Researcher: The target is the galactitol-specific phosphotransferase enzyme IIB component from Clostridium sp. D5: MKEMQIMKKIVVACGSGIATSTTVASAIRELCAEERIPVKIESIDLKNLENEIQGADIYVGIINAAEIDKTGVKYGVETINGIPFLTGVGIEEEFEKLKKILLK

The starting binder is a nanobody, numbered sequentially along its chain: EVQLQASGGGLVQAGGSLRLSCAASRSLSYFLLMGWYRQAPGKQRELVASILSDGSTDYPDSVKGRFAISRDNAENTVYLQMNSLKPEDTAVYYCNTITDSAESFWGQGTQVTVSS

Predicted starting complex, target first:
Amino acid sequence: MKEMQIMKKIVVACGSGIATSTTVASAIRELCAEERIPVKIESIDLKNLENEIQGADIYVGIINAAEIDKTGVKYGVETINGIPFLTGVGIEEEFEKLKKILLK
Amino acid sequence: EVQLQASGGGLVQAGGSLRLSCAASRSLSYFLLMGWYRQAPGKQRELVASILSDGSTDYPDSVKGRFAISRDNAENTVYLQMNSLKPEDTAVYYCNTITDSAESFWGQGTQVTVSS
Repeated sequence: MKEMQIMKKIVVACGSGIATSTTVASAIRELCAEERIPVKIESIDLKNLENEIQGADIYVGIINAAEIDKTGVKYGVETINGIPFLTGVGIEEEFEKLKKILLK
Repeated sequence: EVQLQASGGGLVQAGGSLRLSCAASRSLSYFLLMGWYRQAPGKQRELVASILSDGSTDYPDSVKGRFAISRDNAENTVYLQMNSLKPEDTAVYYCNTITDSAESFWGQGTQVTVSS
């Protein structure tokens, strides 16, 4: 049995600069490492989203849920809510959603 | 360090209304996100309303149309208006903020009890 070894690309973006996107990216990287899931994760400023989302498989948004959904439809990418990784509430559920996308 | 003081809980009959307040020890301009969460006995804490620095809001379907989050920057206070309350809204309600430096702070809870 042969698996495709394509590393998926995650873009994490926040509208208030890069500090929150970097913190969320670090949290996701640690969780993926614990599960031995290879990923490429980029933390960016939302102002650069159009350029940086090219070639991404997953967008992690730190904005309201409706805007995350619109972004996913607009660019044809899977979406994850970044806020649980900052508050600590709902991390397990959101990471399970992310894992399902990464392992497709 | 940010301190959050939640208040306004109480006992109310089903169909009634309550307004919760969350007073912050700093200007709201330092926050990326402010939110209200609730935790009923034996359940996990869940989001009920959030407001971002740009004023956009989010609600889960369970409270959409009944709850409204708002803020008063002059008073450093975030509000949760809860209308058409149901017994299943009974919980301890907590306010939370996330700063521009990605720090998360929680207030003490305020009990909301909705009787049938």

Where does it sit?

Modeller: All structures and binding outcomes here are computed predictions, not measurements. In the binder's CDR1 loop, Leu32 rests against target Cys14 and Thr20, and Leu33 against target Ile83. From CDR2, Leu52, Ser56 and Asp58 cover the target's Ile63 to Ala65 stretch. In CDR3, Ile98 meets target Leu86 and Thr87, while Ala102 lies on the target helix carrying Thr20 and Thr23. Framework residues Tyr37, Arg45 and Trp106 gather around target Val89.

Researcher: I only have budget for variants that improve binding. Does S56T with I98N and D100T qualify?

Modeller: It doesn't; predicted binding drops sharply, and no reliable pose emerges. Binder Ile98 offers a hydrophobic surface to target Leu86 and Thr87, which polar asparagine may replace poorly, though the three substitutions cannot be separated.

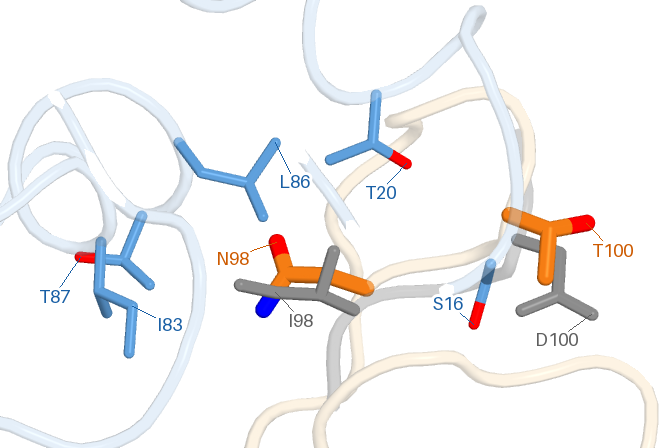
I98N and D100T near target Ser16, Thr20, Leu86 and Thr87, with old side chains gray, new ones orange and target residues blue. Each close-up shows one of several predicted models, with close polar atoms joined by dashes; the text follows the consensus of the predictions, so the two can differ.

Researcher: If we make D54N, D58N and S104H, do we lose affinity?

Modeller: Yes, predicted affinity falls steeply, leaving the binder's placement uncertain. Of the three original residues, only Asp58 is firmly engaged, touching target Asn64 and hydrogen bonding to the Ala65 backbone, so its replacement is my main suspect.

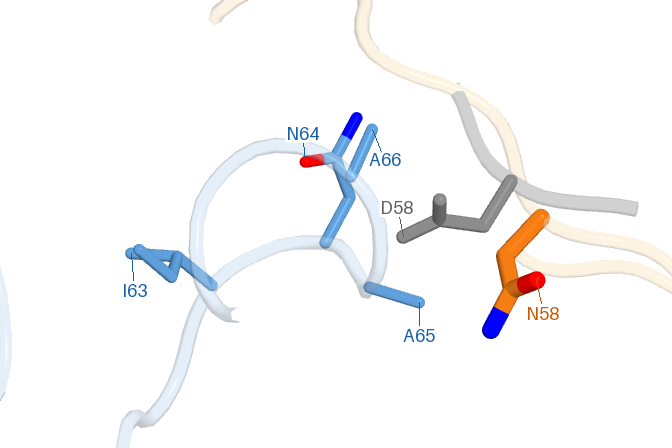
D58N beside target Ile63, Asn64, Ala65 and Ala66.

Researcher: Tighter or looser binding after L32F, D100H and S101E?

Modeller: Tighter, the model predicts. Binder Phe32 keeps target Cys14 and trades Thr20 for Ser16 and Ile62. His100 hydrogen bonds to target Ser16, which aspartate only grazes, while residue 101 stays peripheral. Fuller engagement of that target loop may explain the gain. All three substitutions carry forward into the template, the design later rounds build on.

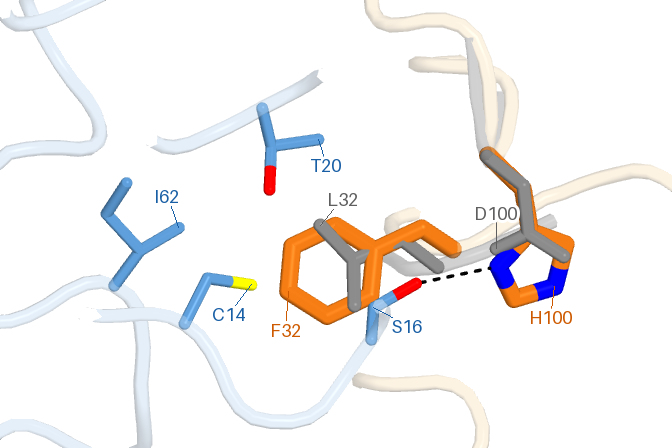
L32F and D100H with target Cys14, Ser16, Thr20 and Ile62.

Researcher: If the F32L, D58E and H100D variant were made, would it lose grip on the target?

Modeller: Yes, its modelled grip would loosen greatly. The two reversions give up the ring's packing and the hydrogen bond to target Ser16. Binder Glu58 still reaches the target's Ala65 backbone, but the hydrogen bonds from binder positions 57 and 58 to target Asn64 disappear.

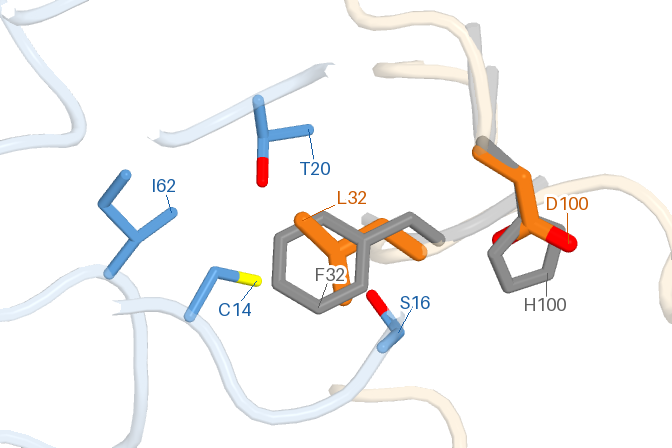
F32L and H100D with target Cys14, Ser16, Thr20 and Ile62.

Researcher: Do S56I, D58N and E101K tend to improve or spoil binding?

Modeller: They tend to spoil predicted binding. Binder Asn58 loses aspartate's hydrogen bonds to target Asn64 and Ala65, and neighbouring binder Thr57 loses its backbone bond. Positions 56 and 101 keep their contacts, which suggests that the missing carboxylate matters.

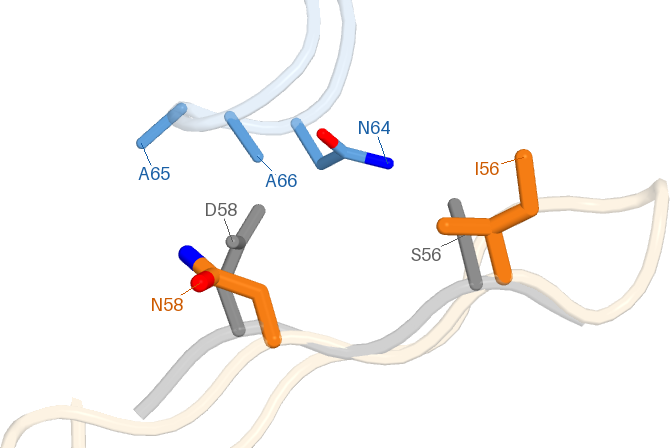
D58N and S56I beside target Asn64, Ala65 and Ala66.

Researcher: Do L52I, N96Y and I98L confer improved recognition of the target?

Modeller: No, predicted recognition worsens. Binder Tyr96 gains packing against target Thr87, but Leu98 and Trp106 lose it. Binder Ile52 also lets go of target Asn64, and Ala102 of target Thr23. Leucine and isoleucine differ only in branching, so shape may matter alongside hydrophobicity.

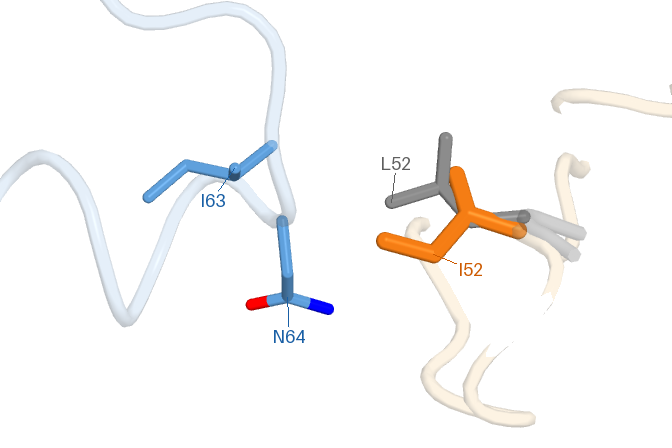
L52I beside target Ile63 and Asn64.

Researcher: Does T57E with I98V and T99P earn a place in my budget?

Modeller: It doesn't; computed binding goes far down, with no dependable pose. In the template, Thr57 bonds through its backbone to target Asn64, and Ile98 contacts target Leu86 and Thr87. Proline restricts the backbone and might distort CDR3, but that is conjecture.

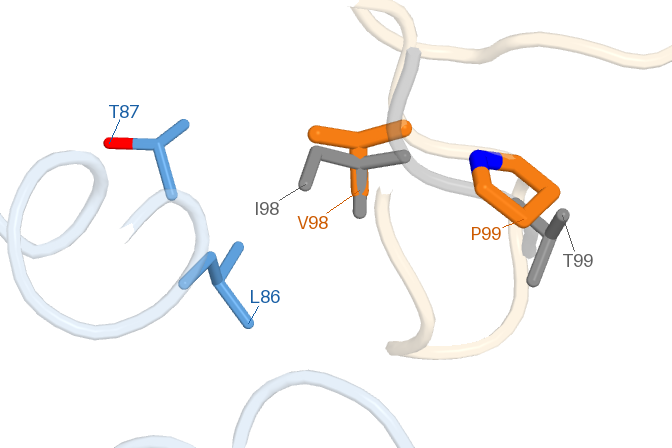
I98V and T99P near target Leu86 and Thr87.

Researcher: If we make F32I, L33D and T57A, do we lose affinity?

Modeller: Yes, expected affinity falls heavily. Binder Ile32 touches target Thr20 in place of Cys14, Ser16 and Ile62. Asp33 still meets target Ile83, but a charge against that hydrophobic side chain is probably costly. Ala57 retains the backbone bond to target Asn64.

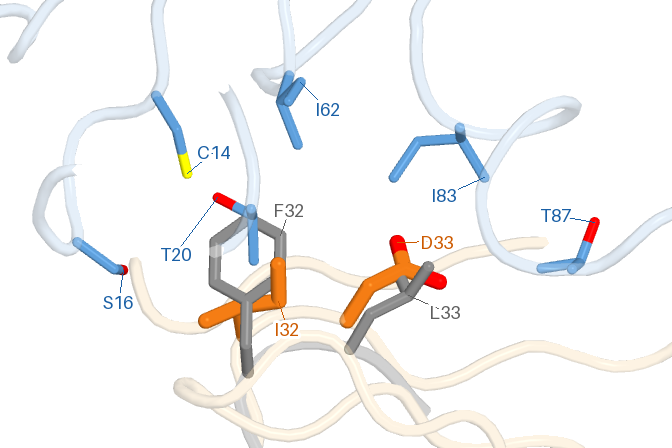
F32I and L33D with target Cys14, Ser16, Thr20, Ile62 and Ile83.

Researcher: Tighter or looser after L33I, L52F and S104T?

Modeller: Tighter, by prediction, and this becomes the template. Binder Phe52 keeps target Ile63 and Asn64 and extends to Ile83, plausibly covering more hydrophobic surface, while binder Ile33 stays against that same residue. Thr104 hydrogen bonds to the target's Leu86 backbone, which serine only approaches. A bond to target Asn64 passes from binder Thr57 to Ser56.

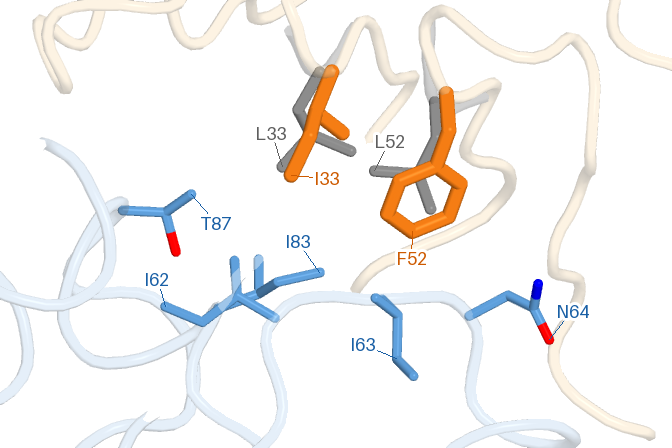
L52F and L33I with target Ile63, Asn64 and Ile83.

Researcher: Would a variant with F52K, A102K and T104I lose grip?

Modeller: Yes, its predicted grip would loosen drastically, and the model cannot place it reliably. Long, charged lysines seem ill suited to replacing a ring against target Ile63 and Ile83, or a methyl against target Thr20 and Thr23. Binder Ile104 also lacks threonine's hydrogen-bonding hydroxyl.

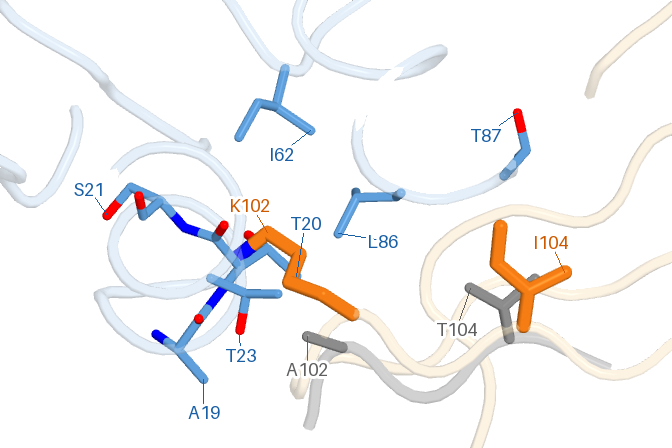
A102K and T104I laid onto the template's pose, near target Thr20, Thr23, Leu86 and Thr87.

Researcher: Do F52H, D58S and I98S improve or spoil binding?

Modeller: They spoil it badly in the prediction. Binder His52 gains a bond to the target's Asn64 backbone but loses Ile83. Both serines appear too short: Ser58 only skims target Asn64 and Ala65, and Ser98 hardly reaches target Leu86 and Thr87.

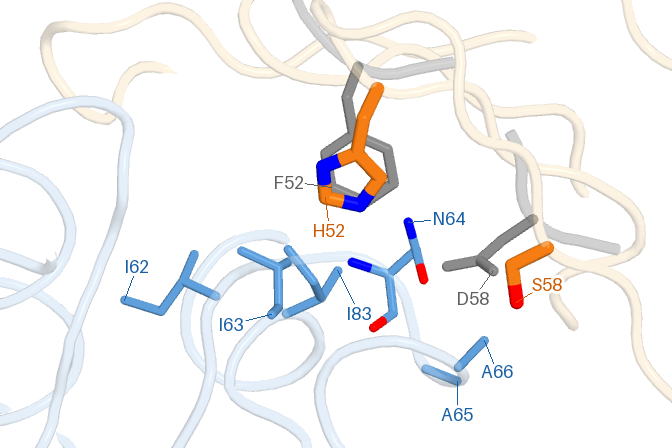
F52H and D58S with target Ile63, Asn64, Ala65 and Ile83.

Researcher: Do F32D, I33V and T57S confer improved recognition?

Modeller: No; predicted recognition is about the same, so the template stays. Binder Asp32 exchanges the ring's packing for a hydrogen bond to target Ser16, which may compensate. Val33 still touches target Ile83, and binder position 57 has little contact to lose.

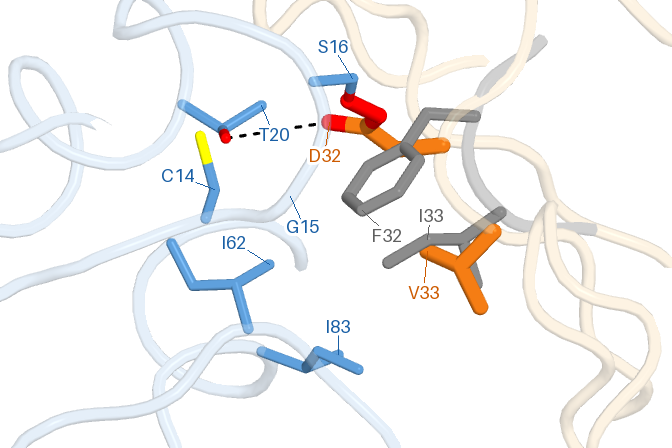
F32D and I33V with target Cys14, Ser16, Ile62 and Ile83.

Researcher: Does F32L with F52L and A102G qualify for my budget?

Modeller: It doesn't; modelled binding goes down a long way. Binder Leu32 contacts only target Thr20, and Leu52 only target Ile63. Gly102 and His100 of the binder form backbone bonds to target Thr20, apparently too little to offset the packing lost with both rings and alanine's methyl.

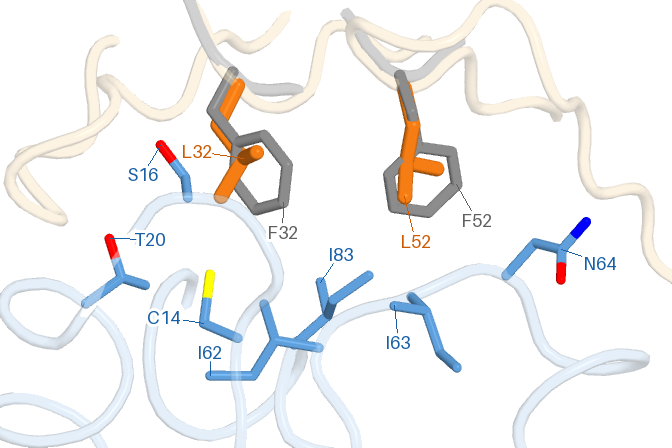
F32L and F52L with target Cys14, Thr20, Ile63 and Ile83.

Researcher: If we make F32M, I33W and D58T, do we lose affinity?

Modeller: Yes, predicted affinity falls. Binder Met32 swaps target Cys14 for Thr20, and Trp33 adds target Thr87, but Thr58 loses the bond to the target's Ala65 backbone. That loss, or crowding by tryptophan, may outweigh the added packing.

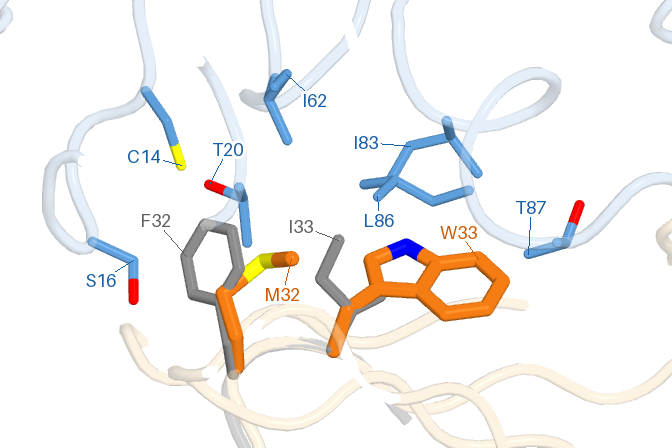
F32M and I33W with target Ser16, Thr20, Ile62, Ile83 and Thr87.

Researcher: Tighter or looser after S56Q, N96M and A102F?

Modeller: Much looser, as modelled. Binder Gln56 preserves the bond to target Asn64, and Met96 settles against target Thr87. However, Phe102 leaves target Thr23 for Ser16 and Ala19, and binder His100 loses its bond to that serine. The ring may be crowding it out.

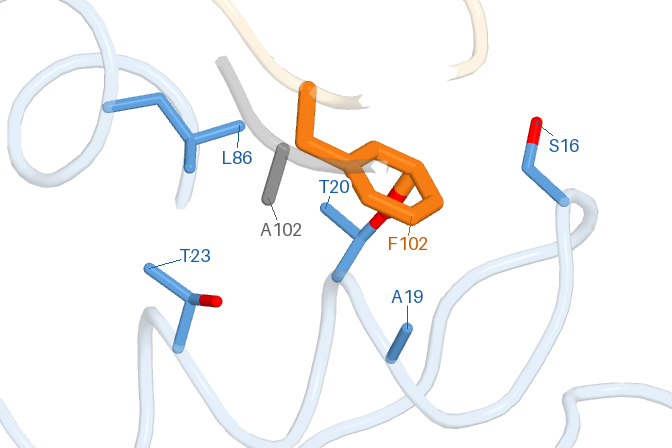
A102F beside target Ser16, Ala19, Thr20 and Thr23.

Researcher: Would the S53D, H100D and T104N variant lose grip?

Modeller: No, its predicted grip stays about the same, and the template is unchanged. Binder Asp100 bonds to target Ser16 as histidine does, while binder Asp53 only brushes it. Asn104 bonds to the target backbone at Thr87 as well as Leu86. The contacts don't explain why this brings no gain.

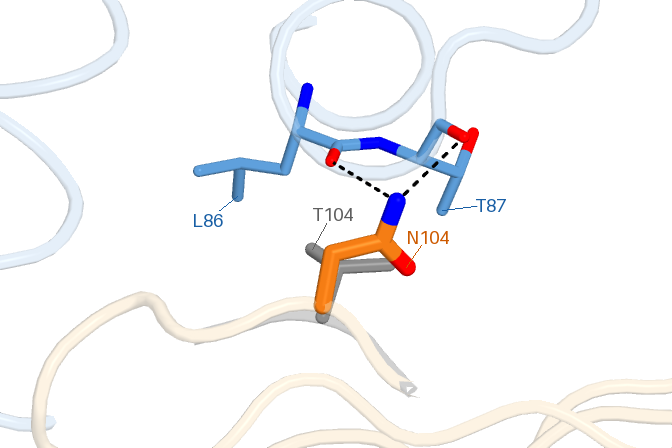
T104N beside target Leu86 and Thr87.

Researcher: Do F32W, F52L and S56R tend to improve or spoil binding?

Modeller: They are predicted to spoil it severely. Binder Trp32 trades target Ile62 for Gly15, Leu52 scarcely reaches target Ile63 and Asn64, and Arg56 loses serine's hydrogen bond to target Asn64. A weakened CDR2 contact is a likely cause.

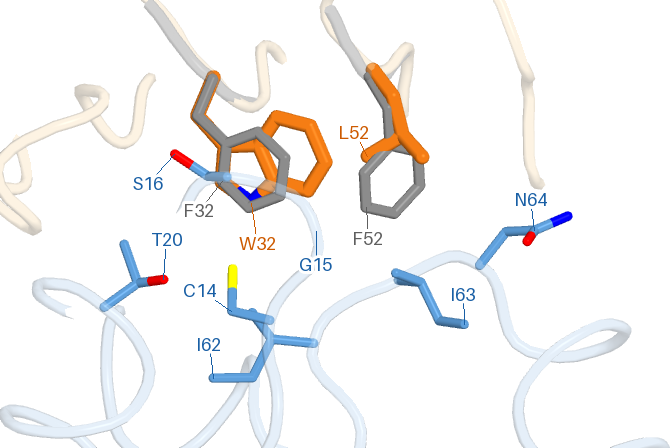
F32W and F52L with target Gly15, Ser16, Ile62, Ile63 and Asn64.

Researcher: Do F32M, F52W and I98V confer improved recognition?

Modeller: Yes, predicted recognition improves, making this the template. Binder Trp52 adds target Ile62 to Ile63, Asn64 and Ile83. Met32 lies against target Ser16, Thr20 and Ile62, giving up Cys14, and Val98 keeps target Leu86 but not Thr87. The broader ring plausibly suits this isoleucine-rich patch, though no round isolates it.

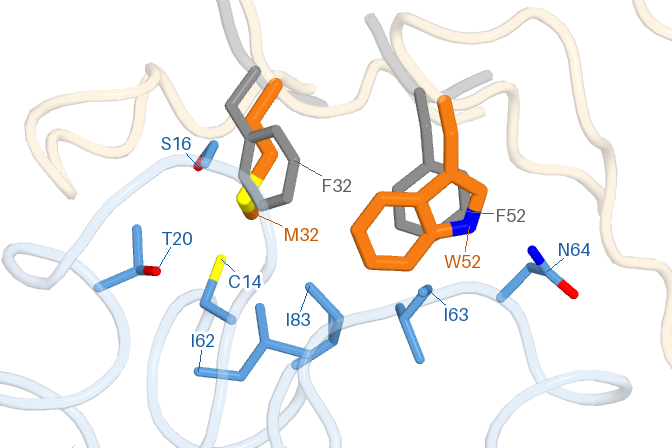
F32M and F52W with target Ser16, Thr20, Ile62, Ile63, Asn64 and Ile83.

Researcher: Does I33L with N96F and A102W qualify for my budget?

Modeller: It doesn't; predicted binding plunges, and there is no trustworthy pose to inspect. Binder Ala102 sits close against target Thr20 and Thr23, where tryptophan probably cannot fit. The substitutions facing target Ile83 and Thr87 may contribute too.

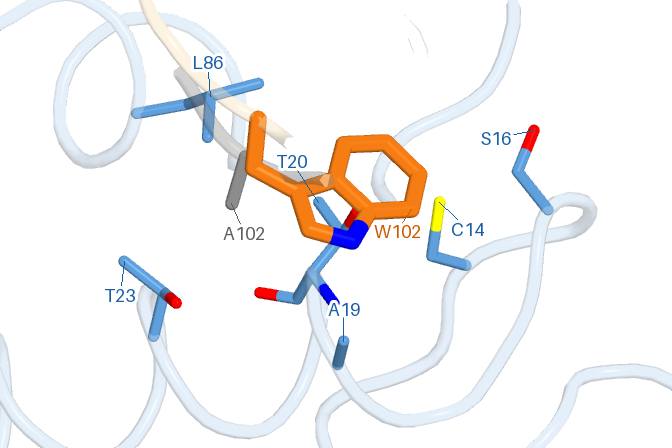
A102W near target Ser16, Ala19, Thr20 and Thr23.

Researcher: Which design comes out best overall?

Modeller: The one carrying L32M, L33I, L52W, I98V, D100H, S101E and S104T, which is predicted to bind far better than the start, with a confidently modelled interface: EVQLQASGGGLVQAGGSLRLSCAASRSLSYFMIMGWYRQAPGKQRELVASIWSDGSTDYPDSVKGRFAISRDNAENTVYLQMNSLKPEDTAVYYCNTVTHEAETFWGQGTQVTVSS

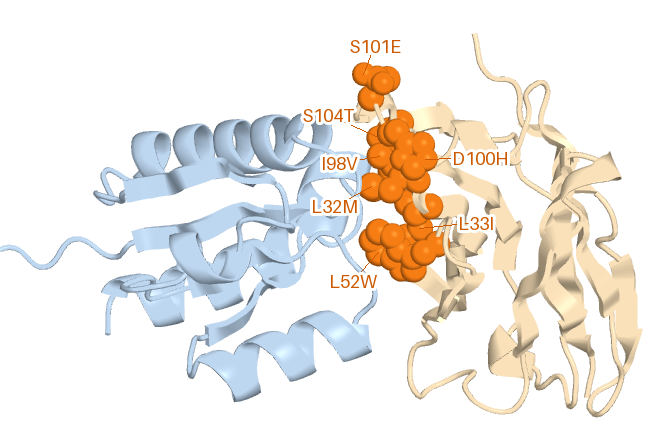
The whole final complex, with the target pale blue, the binder pale orange and side chains that differ from the start as orange spheres.

Researcher: So what does this target want from a binder?

Modeller: Substitutions come in groups, so each preference is an inference. The predictions favor a large hydrophobic aromatic at binder position 52, spanning target Ile62, Ile63 and Ile83, with binder Ser56 and Asp58 hydrogen bonding to target Asn64 and Ala65. They favor modest aliphatic side chains at binder positions 33 and 98, against target Ile83 and Leu86, and alanine at 102, against target Thr20 and Thr23.

Binder positions 100 and 104 suit hydrogen-bonding partners for target Ser16 and the Leu86 backbone. Binder position 32 is more permissive, packing as phenylalanine or methionine or hydrogen bonding as aspartate. Framework Tyr37, Arg45 and Trp106 remain around target Val89, with no alternatives tested.

The predictions argue against replacing the binder's Ser56, Asp58 or Ala102, putting bulk at 96, making 98 polar, or giving 52 a smaller or charged side chain. Extra contacts elsewhere seem a poor trade for losing these.